# Tuning an antibody against acyl carrier protein

The target is bacterial acyl carrier protein: MSQVNQRVRQLLSDVLGVPVEQIGEKATRDDFQNWDSAANVQLLMAIEGEFGVTLSVDDAADLLSVELIVAILTERGVS

The starting antibody Fv, numbered sequentially along each chain: VH: EVQLQQSGPELVKPGASVKISCKTSGYDFTDHDIYWVKQSLGKSLEWIGGNLIGVGRTTYKQFFKGKATLTVDKSSSTAYMELRSLTSEDSAVYYCARESPESMEVMDFWGQGTSVTVSS VL: DIVMTQSQKFMSTSVGDRVSVTCKSSQNIDNFLAWYQQKPGQSPKALIYSASTRFSGVPDHFTGSGSGTDFTLTISNVQSADLAEYFCQQYFDDPLTFGGGTKLEIK

The two are predicted to dock like this:
């Protein structure tokens, strides 16, 4: 799953405008002031596009950390 | 000092279940995931799955879904693996291991191992 | 599943020698490769992550190299304490998978 983690961090980097090197493997919304609800809408669309998935409403509500996003994607069979 | 102390050896009959404990100390239990690894005699290591403690999730290798159940008790800093419907193929040493802070999915500290022997 | 192959199951060497343990993946895993040491009667110990980065406290005579599909753990100036089995592990994708191991014997 480390390649999925890396790809999620890159998407988050693009959405937040933060260098990917500043986004830890377990980064949370609390780590970045600009990781707000609007950013999460953009992040949801980016994730669905990158991985070819459609996340449920419950999954979308859990876009709270890189690790949790990766766990959700793993549960959906993404690689 | 980081330590993972596993429960003792198990000798059981086919069809039985065992529950292995992995008590941690020397760090904040919720800061690191716990992975479980099987080592059959004279064979390589096989990843079973993990307690993703900080996010409250579990992950399993597909083969071990239905065989293994991973749980945690945060109040005692202890992870558990229950193995059910045991057969001779389940005889092995089972390790719990801590996810390293340096790199996810790499295990820096390991328990001493729990030997499970399924007798016929 | 990504298959990790360590083609040499046994290697014999002498103190002071240089030995290379190889590991090959069935697909590209970038640098998501770790090395473990398991001494007789002990649990595994992590040596290397990201193919080439040593964990803190690991002696510098252990060197990891490679990327993609071909990886090497080099043990320079082998010591008697290096008697162990060495395993590679990929963490590119789930399930995490290990190589079959290479037992290093010291004459």
């Amino acid at each position: 799953m480390s390649q999925v983690n890396q790809r999620v961090r890159q998407l988050l980097s693009d959405v937040l405008g933060v260098p990917v090197e500043q986004i830890g493997e377990k980064a949370t919304r609390d780590d970045f002031q600009n990781w707000d609800s609007a950013a999460n809408v953009q992040l949801l669309m980016a994730i669905e596009g990158e991985f070819g998935v459609t996340l449920s409403v419950d999954d979308a509500a859990d876009l709270l950390s890189v690790e949790l996003i990766v766990a959700i994607l793993t549960e959906r069979g993404v690689s | 000092e980081v330590q993972l102390q596993q429960s003792g050896p198990e000798l059981v009959k086919p069809g039985a279940s065992v529950k292995i404990s992995c008590k941690t100390s020397g760090y904040d239990f919720t800061d690191h995931d716990i992975y479980w690894v099987k080592q059959s005699l004279g064979k390589s290591l096989e990843w079973i799955g993990g307690n993703l403690i900080g996010v409250g999730r579990t992950t399993y290798k597909q083969f071990f879904k239905g065989k293994a159940t991973l749980t945690v008790d945060k109040s005692s800093s202890t992870a558990y693996m229950e193995l059910r419907s045991l057969t001779s193929e389940d005889s092995a040493v089972y390790y719990c291991a801590r996810e390293s802070p340096e790199s996810m999915e790499v295990m820096d500290f390991w328990g001493q191992g729990t030997s499970v022997t399924v007798s016929s | 599943d990504i298959v990790m192959t360590q083609s040499q199951k046994f290697m014999s060497t002498s103190v002071g020698d240089r030995v290379s343990v190889t590991c090959k993946s069935s697909q590209n895993i970038d640098n998501f490769l770790a090395w473990y040491q398991q001494k007789p009667g002990q649990s595994p110990k992590a040596l290397i992550y990201s193919a080439s980065t040593r964990f803190s406290g690991v002696p510098d005579h252990f060197t990891g190299s490679g990327s993609g599909t071909d990886f090497t753990l080099t043990i320079s100036n082998v010591q008697s304490a290096d008697l162990a089995e060495y395993f590679c592990q990929q963490y590119f994708d789930d399930p995490l998978t290990f190589g079959g191991g290479t037992k290093l014997e010291i004459k």

All structures and binding outcomes here are computed, and none has been checked by experiment.

## Mutant 1

With heavy D33E + V55H and light F32Y + D93Y, predicted affinity falls sharply. In the starting design, heavy Val55 rests against the target's Glu67 and Leu68, while heavy Asp33 sits near the like charge of Glu67. Light Phe32 covers target Ser2 and Gln3, and light Asp93 hydrogen-bonds to Gln3. All the replacements are larger, so crowding is plausible, but the mutant has no reliable pose to confirm it.

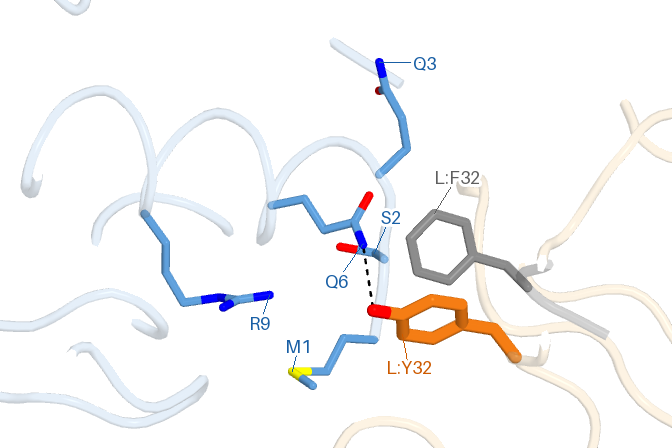
Light F32Y near target Ser2, Gln3 and Gln6, with the old side chain gray, the new one orange and target residues blue. In every panel, a dashed line is a polar contact in that particular model; only those that persist from model to model count as bonds in the text.

## Mutant 2

Heavy M104N + light F32H sends computed binding far down. Heavy Met104, in CDR-H3, lies against target Asn5 and Glu25, and its backbone hydrogen-bonds to Glu25. Both it and light Phe32 give way to smaller, more polar residues that may cover the surface less well. The model cannot place this mutant with confidence.

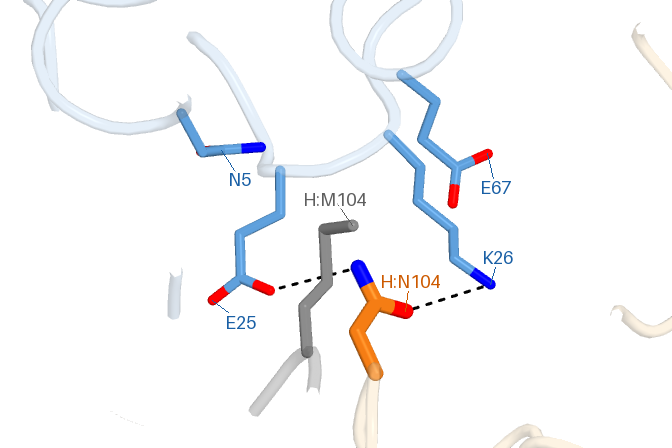
Heavy M104N beside target Asn5, Glu25, Lys26 and Glu67.

## Mutant 3

Next comes heavy R57H with light D30W + Y91N + F92V, and predicted affinity falls steeply. Heavy Arg57 forms salt bridges with target Asp62 and Glu75, which a shorter, mostly neutral histidine is unlikely to match. Light Tyr91 and Phe92 hold the target's N-terminus through backbone bonds and packing, while light Asp30 only grazes Gln6. No dependable pose emerges, and the changes cannot be judged separately.

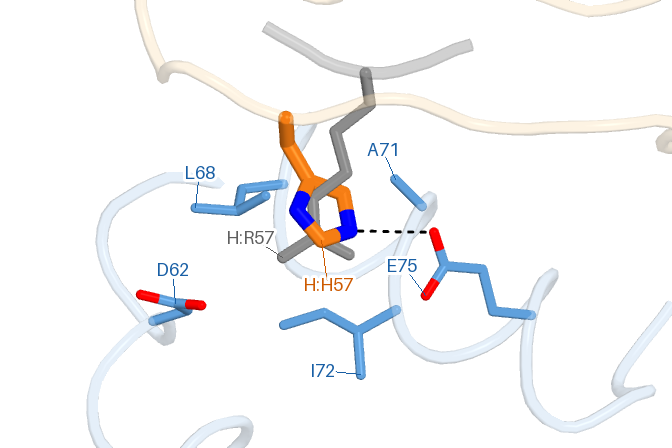
Heavy R57H with target Asp62, Leu68 and Glu75.

## Mutant 4

Computed binding goes down a long way for heavy D33A with light Y91D + D93A + D94N. Alanine removes the acid facing target Glu67, but at light 93 it also removes the side chain that bonds to Gln3. Light 91 loses its ring beside Ser2, and light 94, which contacts Met1, loses its charge. The pose is too uncertain to show which matters.

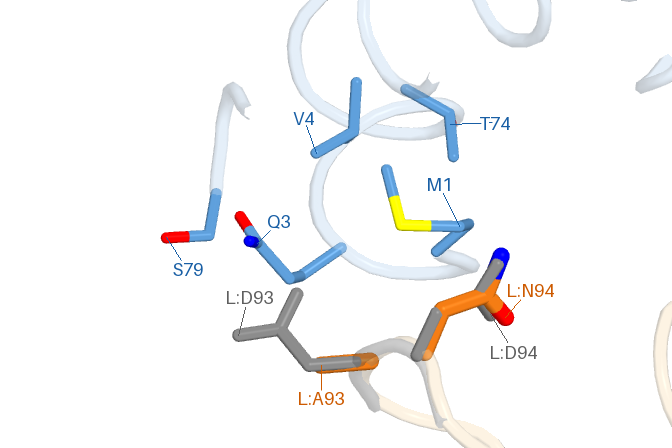
Light D94N and D93A, laid onto the earlier design's pose, near target Met1, Gln3 and Ser79.

## Mutant 5

Predicted affinity rises with heavy D31S + light F92H. Heavy Asp31 hardly reached target Lys26, whereas Ser31 hydrogen-bonds to it through the backbone. Light His92 keeps the old backbone bond and packing with Gln3, though the bond to Ser2 goes and light Asp93 stops packing against Gln3. Shedding an acid may suit this acid-rich target, but either change could be responsible. This becomes the working design.

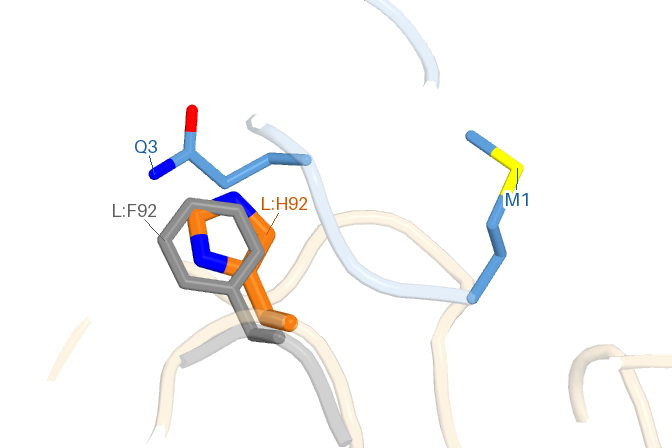
Light F92H next to target Met1 and Gln3.

## Mutant 6

Heavy S31Q + E105D with light F32Y + Y91Q makes predicted affinity fall heavily, leaving no trustworthy pose. Heavy Glu105 reaches the backbone of target Ser2, and aspartate may be too short to do so. The other changes enlarge heavy 31 beside Lys26, add a hydroxyl near Gln3 and Gln6, and remove the light 91 ring. Any could contribute.

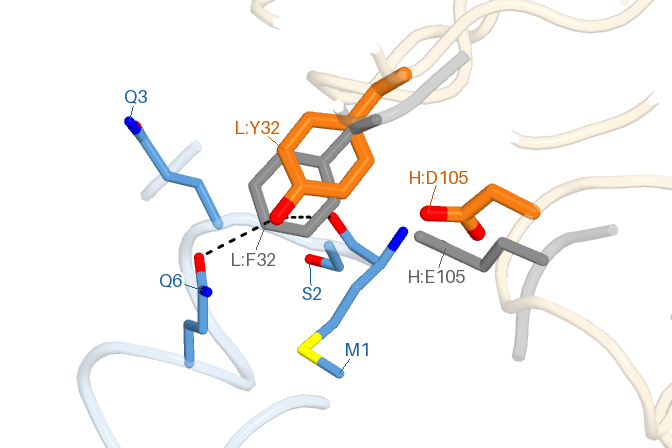
Light F32Y and heavy E105D around target Met1, Ser2, Gln3 and Gln6.

## Mutant 7

For heavy R57I + light D93S, computed binding goes down markedly. Heavy Ile57 merely brushes target Ala71, giving up arginine's salt bridges to Asp62 and Glu75 and its packing against Leu68. Light Ser93 loses the hydrogen bond to Gln3. Heavy Ser31 also lets go of Lys26, and heavy Met104 trades Lys26 and Glu67 for Ser2 and Asn5. Losing the charge pairing is a likely cause, though it is not tested alone.

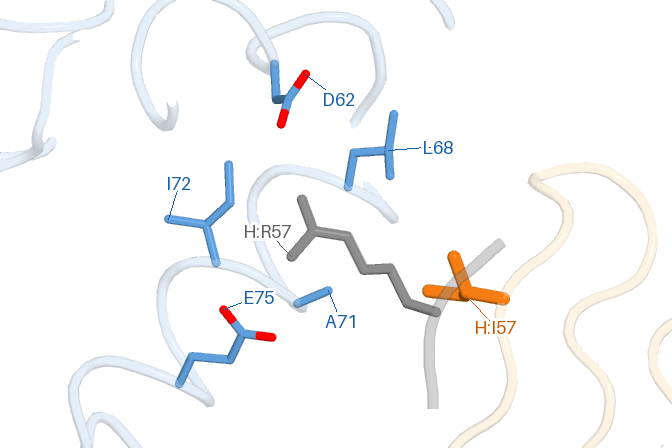
Heavy R57I among target Asp62, Leu68, Ala71 and Glu75.

## Mutant 8

Heavy D33N + T59Q with light D94H brings a rise in predicted affinity. In the working design, heavy Asp33 pairs with target Lys26 but sits close to Glu67. Neutral Asn33 gives up the salt bridge and hydrogen-bonds to Glu67, probably relieving repulsion. Light His94 packs against Met1, where Asp94 only skimmed Thr74, and heavy 59 stays peripheral. Heavy Ser31 and Glu105 lose hydrogen bonds, yet the three changes together earn their place and carry forward.

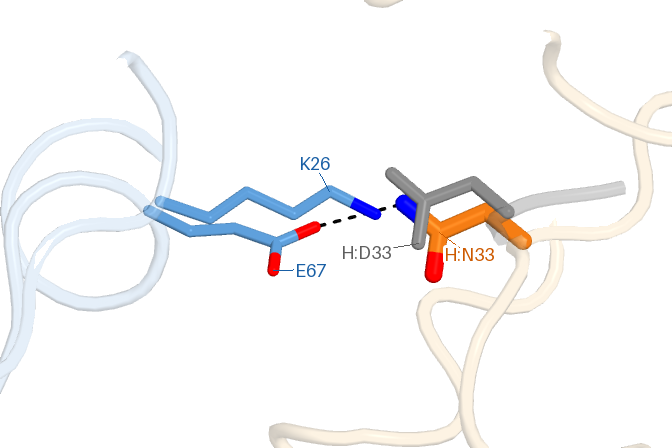
Heavy D33N with target Lys26 and Glu67.

## Mutant 9

Light D30E + F32M leaves computed binding about level. Light Met32 keeps phenylalanine's contacts with target Ser2 and Gln3 and extends to Gln6, which light Glu30 just grazes. Heavy Glu105 gains contact with Met1, while light Tyr91 loses a hydrogen bond to Ser2. A ring seems dispensable at light 32, but the working design stays as it is.

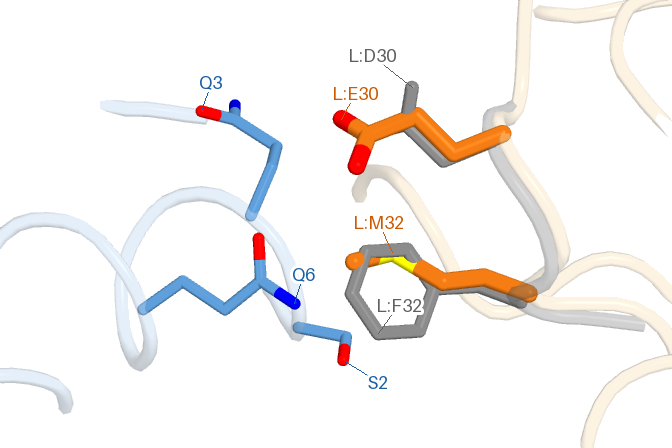
Light F32M and D30E beside target Ser2, Gln3 and Gln6.

## Mutant 10

A large fall in predicted affinity follows heavy M104R + light Y91H. Heavy Met104 lies across target Glu25, Lys26 and Glu67. Arginine might seem a match for the acids, but it also brings positive charge toward Lys26. Histidine shrinks the light 91 ring that rests on Ser2. Without a credible pose, both explanations remain guesses.

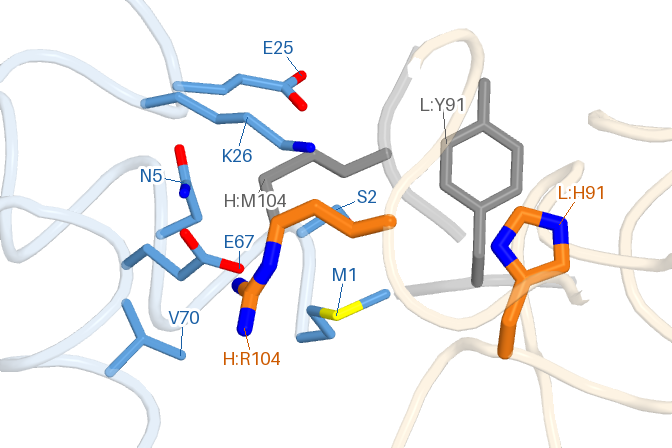
Heavy M104R and light Y91H with target Ser2, Glu25, Lys26 and Glu67.

## Mutant 11

Computed binding goes up with heavy V55I and light D30E + F32M + L96P, and all four join the working design. Heavy Ile55 meets target Glu67 and Leu68 as valine did, perhaps filling the space better. Light Met32 spreads from Met1 to Gln6, Glu30 stays marginal, and Pro96, like the leucine before it, makes no lasting contact. Heavy Ser31 regains Lys26, while light Asp93 and His94 settle against Ser79 and Thr74.

Since D30E + F32M alone made little difference, the gain probably needs V55I, L96P or both.

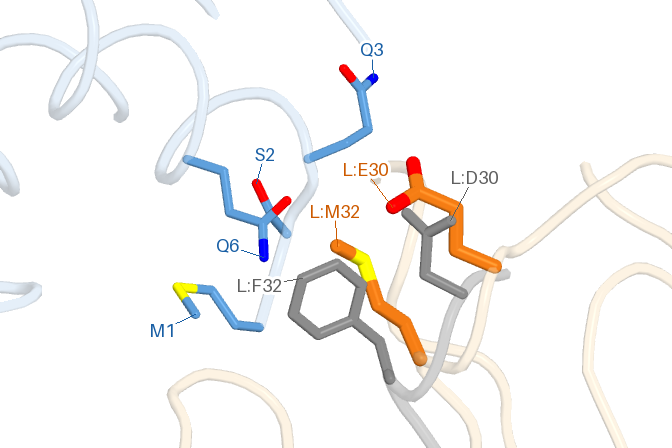
Light F32M and D30E against target Met1, Ser2, Gln3 and Gln6.

## Mutant 12

With heavy N33I + I55L, computed binding goes down sharply. Heavy Ile33 has no polar side chain to offer target Glu67, and that hydrogen bond disappears. Heavy Leu55 keeps Leu68 but also loses Glu67, while heavy Met104 stops packing against Glu25 and Lys26 and picks up Val70. The loosened hold around Glu67 may explain the drop.

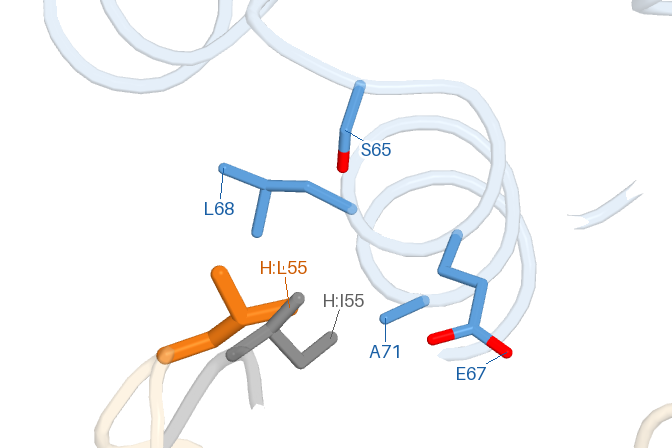
Heavy I55L near target Glu67, Leu68 and Ala71.

## Mutant 13

Predicted affinity falls a long way for heavy S31D + E105S with light H94R. Heavy 31, whose backbone bonds to target Lys26, turns acidic again, and a long cation replaces the light His94 ring on Thr74. Heavy Glu105 has no steady target contact by now. The mutant's pose is unresolved, so the contacts offer no clear cause.

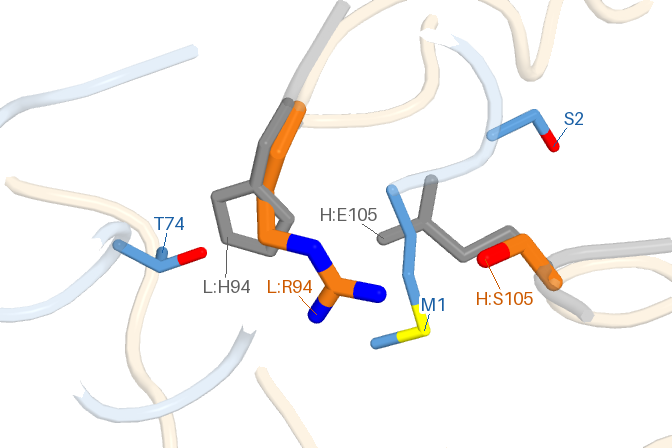
Light H94R and heavy E105S with target Met1, Ser2 and Thr74.

## Mutant 14

Heavy I55T + M104F with light H92Y drives computed binding far down, and no convincing pose remains. Threonine puts a hydroxyl where heavy Ile55 meets target Leu68. A rigid ring may fit Glu25, Lys26 and Glu67 less well than flexible heavy Met104, and tyrosine adds bulk beside Gln3. Their separate costs are unknown.

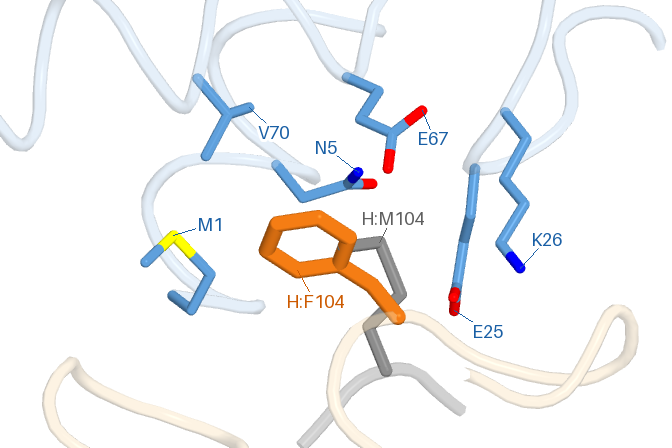
Heavy M104F among target Glu25, Lys26, Glu67 and Val70.

## Mutant 15

Under heavy S31V + I55L, predicted affinity falls, though less steeply than in mutant 12. Heavy Val31 keeps the backbone bond to target Lys26, and Leu55 this time touches both Glu67 and Leu68. However, heavy Arg57 no longer packs against Glu75, and heavy Met104 trades packing on Glu25 and Lys26 for the N-terminus. Both Leu55 mutants lose those Met104 contacts, hinting that branching at heavy 55 affects how the interface sits.

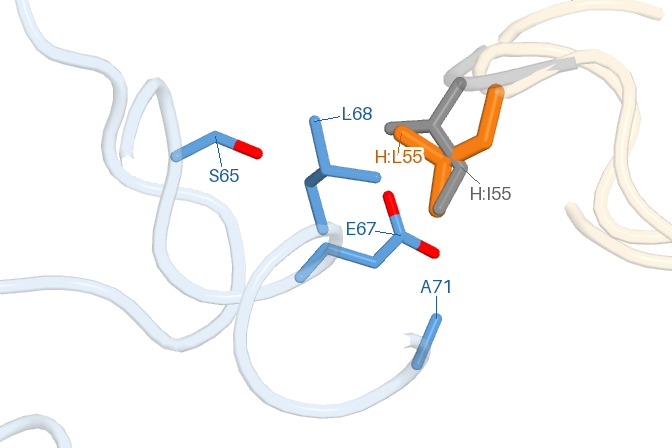
Heavy I55L alongside target Ser65, Glu67 and Leu68.

## Mutant 16

Heavy S103I with light Y91G + H92R + H94R makes computed binding go down substantially. Heavy Ile103 touches target Met1 but loses serine's hydrogen bond to its backbone. Light Gly91 gives up both the packing on Met1 and the backbone bond to Ser2. Light Arg92 preserves the Gln3 contacts, and light Arg94 exchanges Thr74 for a backbone bond with Ser79. Heavy Ser31 also releases Lys26. A weaker grip on the N-terminus is a plausible cause.

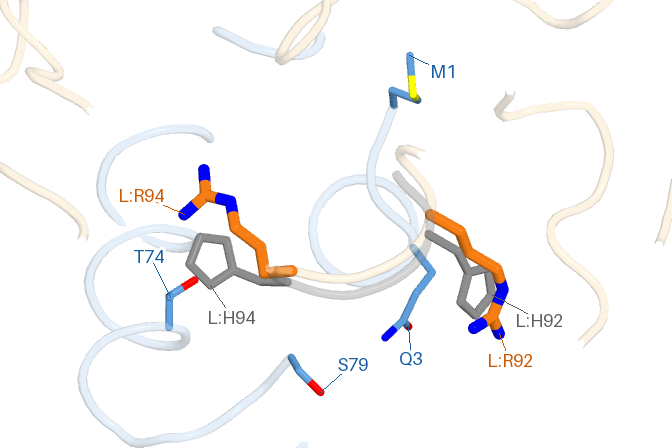
Light H92R and H94R near target Gln3, Thr74 and Ser79.

## What the predictions favor

The best design is mutant 11, with predicted affinity far above the start and a confidently modelled interface. It carries heavy D31S + D33N + V55I + T59Q and light D30E + F32M + F92H + D94H + L96P.

Its sequence is: VH: EVQLQQSGPELVKPGASVKISCKTSGYDFTSHNIYWVKQSLGKSLEWIGGNLIGIGRTQYKQFFKGKATLTVDKSSSTAYMELRSLTSEDSAVYYCARESPESMEVMDFWGQGTSVTVSS VL: DIVMTQSQKFMSTSVGDRVSVTCKSSQNIENMLAWYQQKPGQSPKALIYSASTRFSGVPDHFTGSGSGTDFTLTISNVQSADLAEYFCQQYHDHPPTFGGGTKLEIK

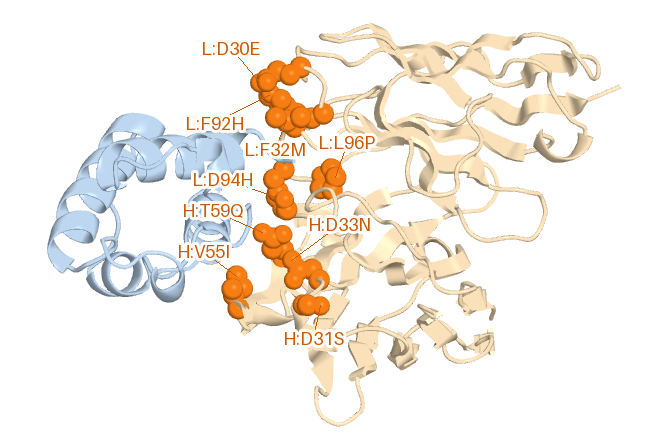
The final complex, with the target pale blue, the antibody pale orange and side chains that differ from the start as orange spheres.

On the target's helical face, the predictions favor a long cation at heavy 57 for Asp62 and Glu75, isoleucine at heavy 55 for Glu67 and Leu68, and a neutral hydrogen-bond donor at heavy 33 for Glu67. At the Glu25 and Lys26 loop, they favor flexible heavy Met104 and small heavy Ser31, with heavy Glu99 supplying a salt bridge to Lys26.

The target's N-terminus is held by backbone bonds and packing from light Tyr91 and His92, supported by hydrogen bonds from light Asp93 and heavy Ser103. Light 32 accepts phenylalanine or methionine, and light His94 covers Thr74.

Avoid leucine at heavy 55 and replacements for heavy Arg57, heavy Met104, light Tyr91 or light Asp93. Every mutant making such a change has lower predicted affinity, although none tests one in isolation.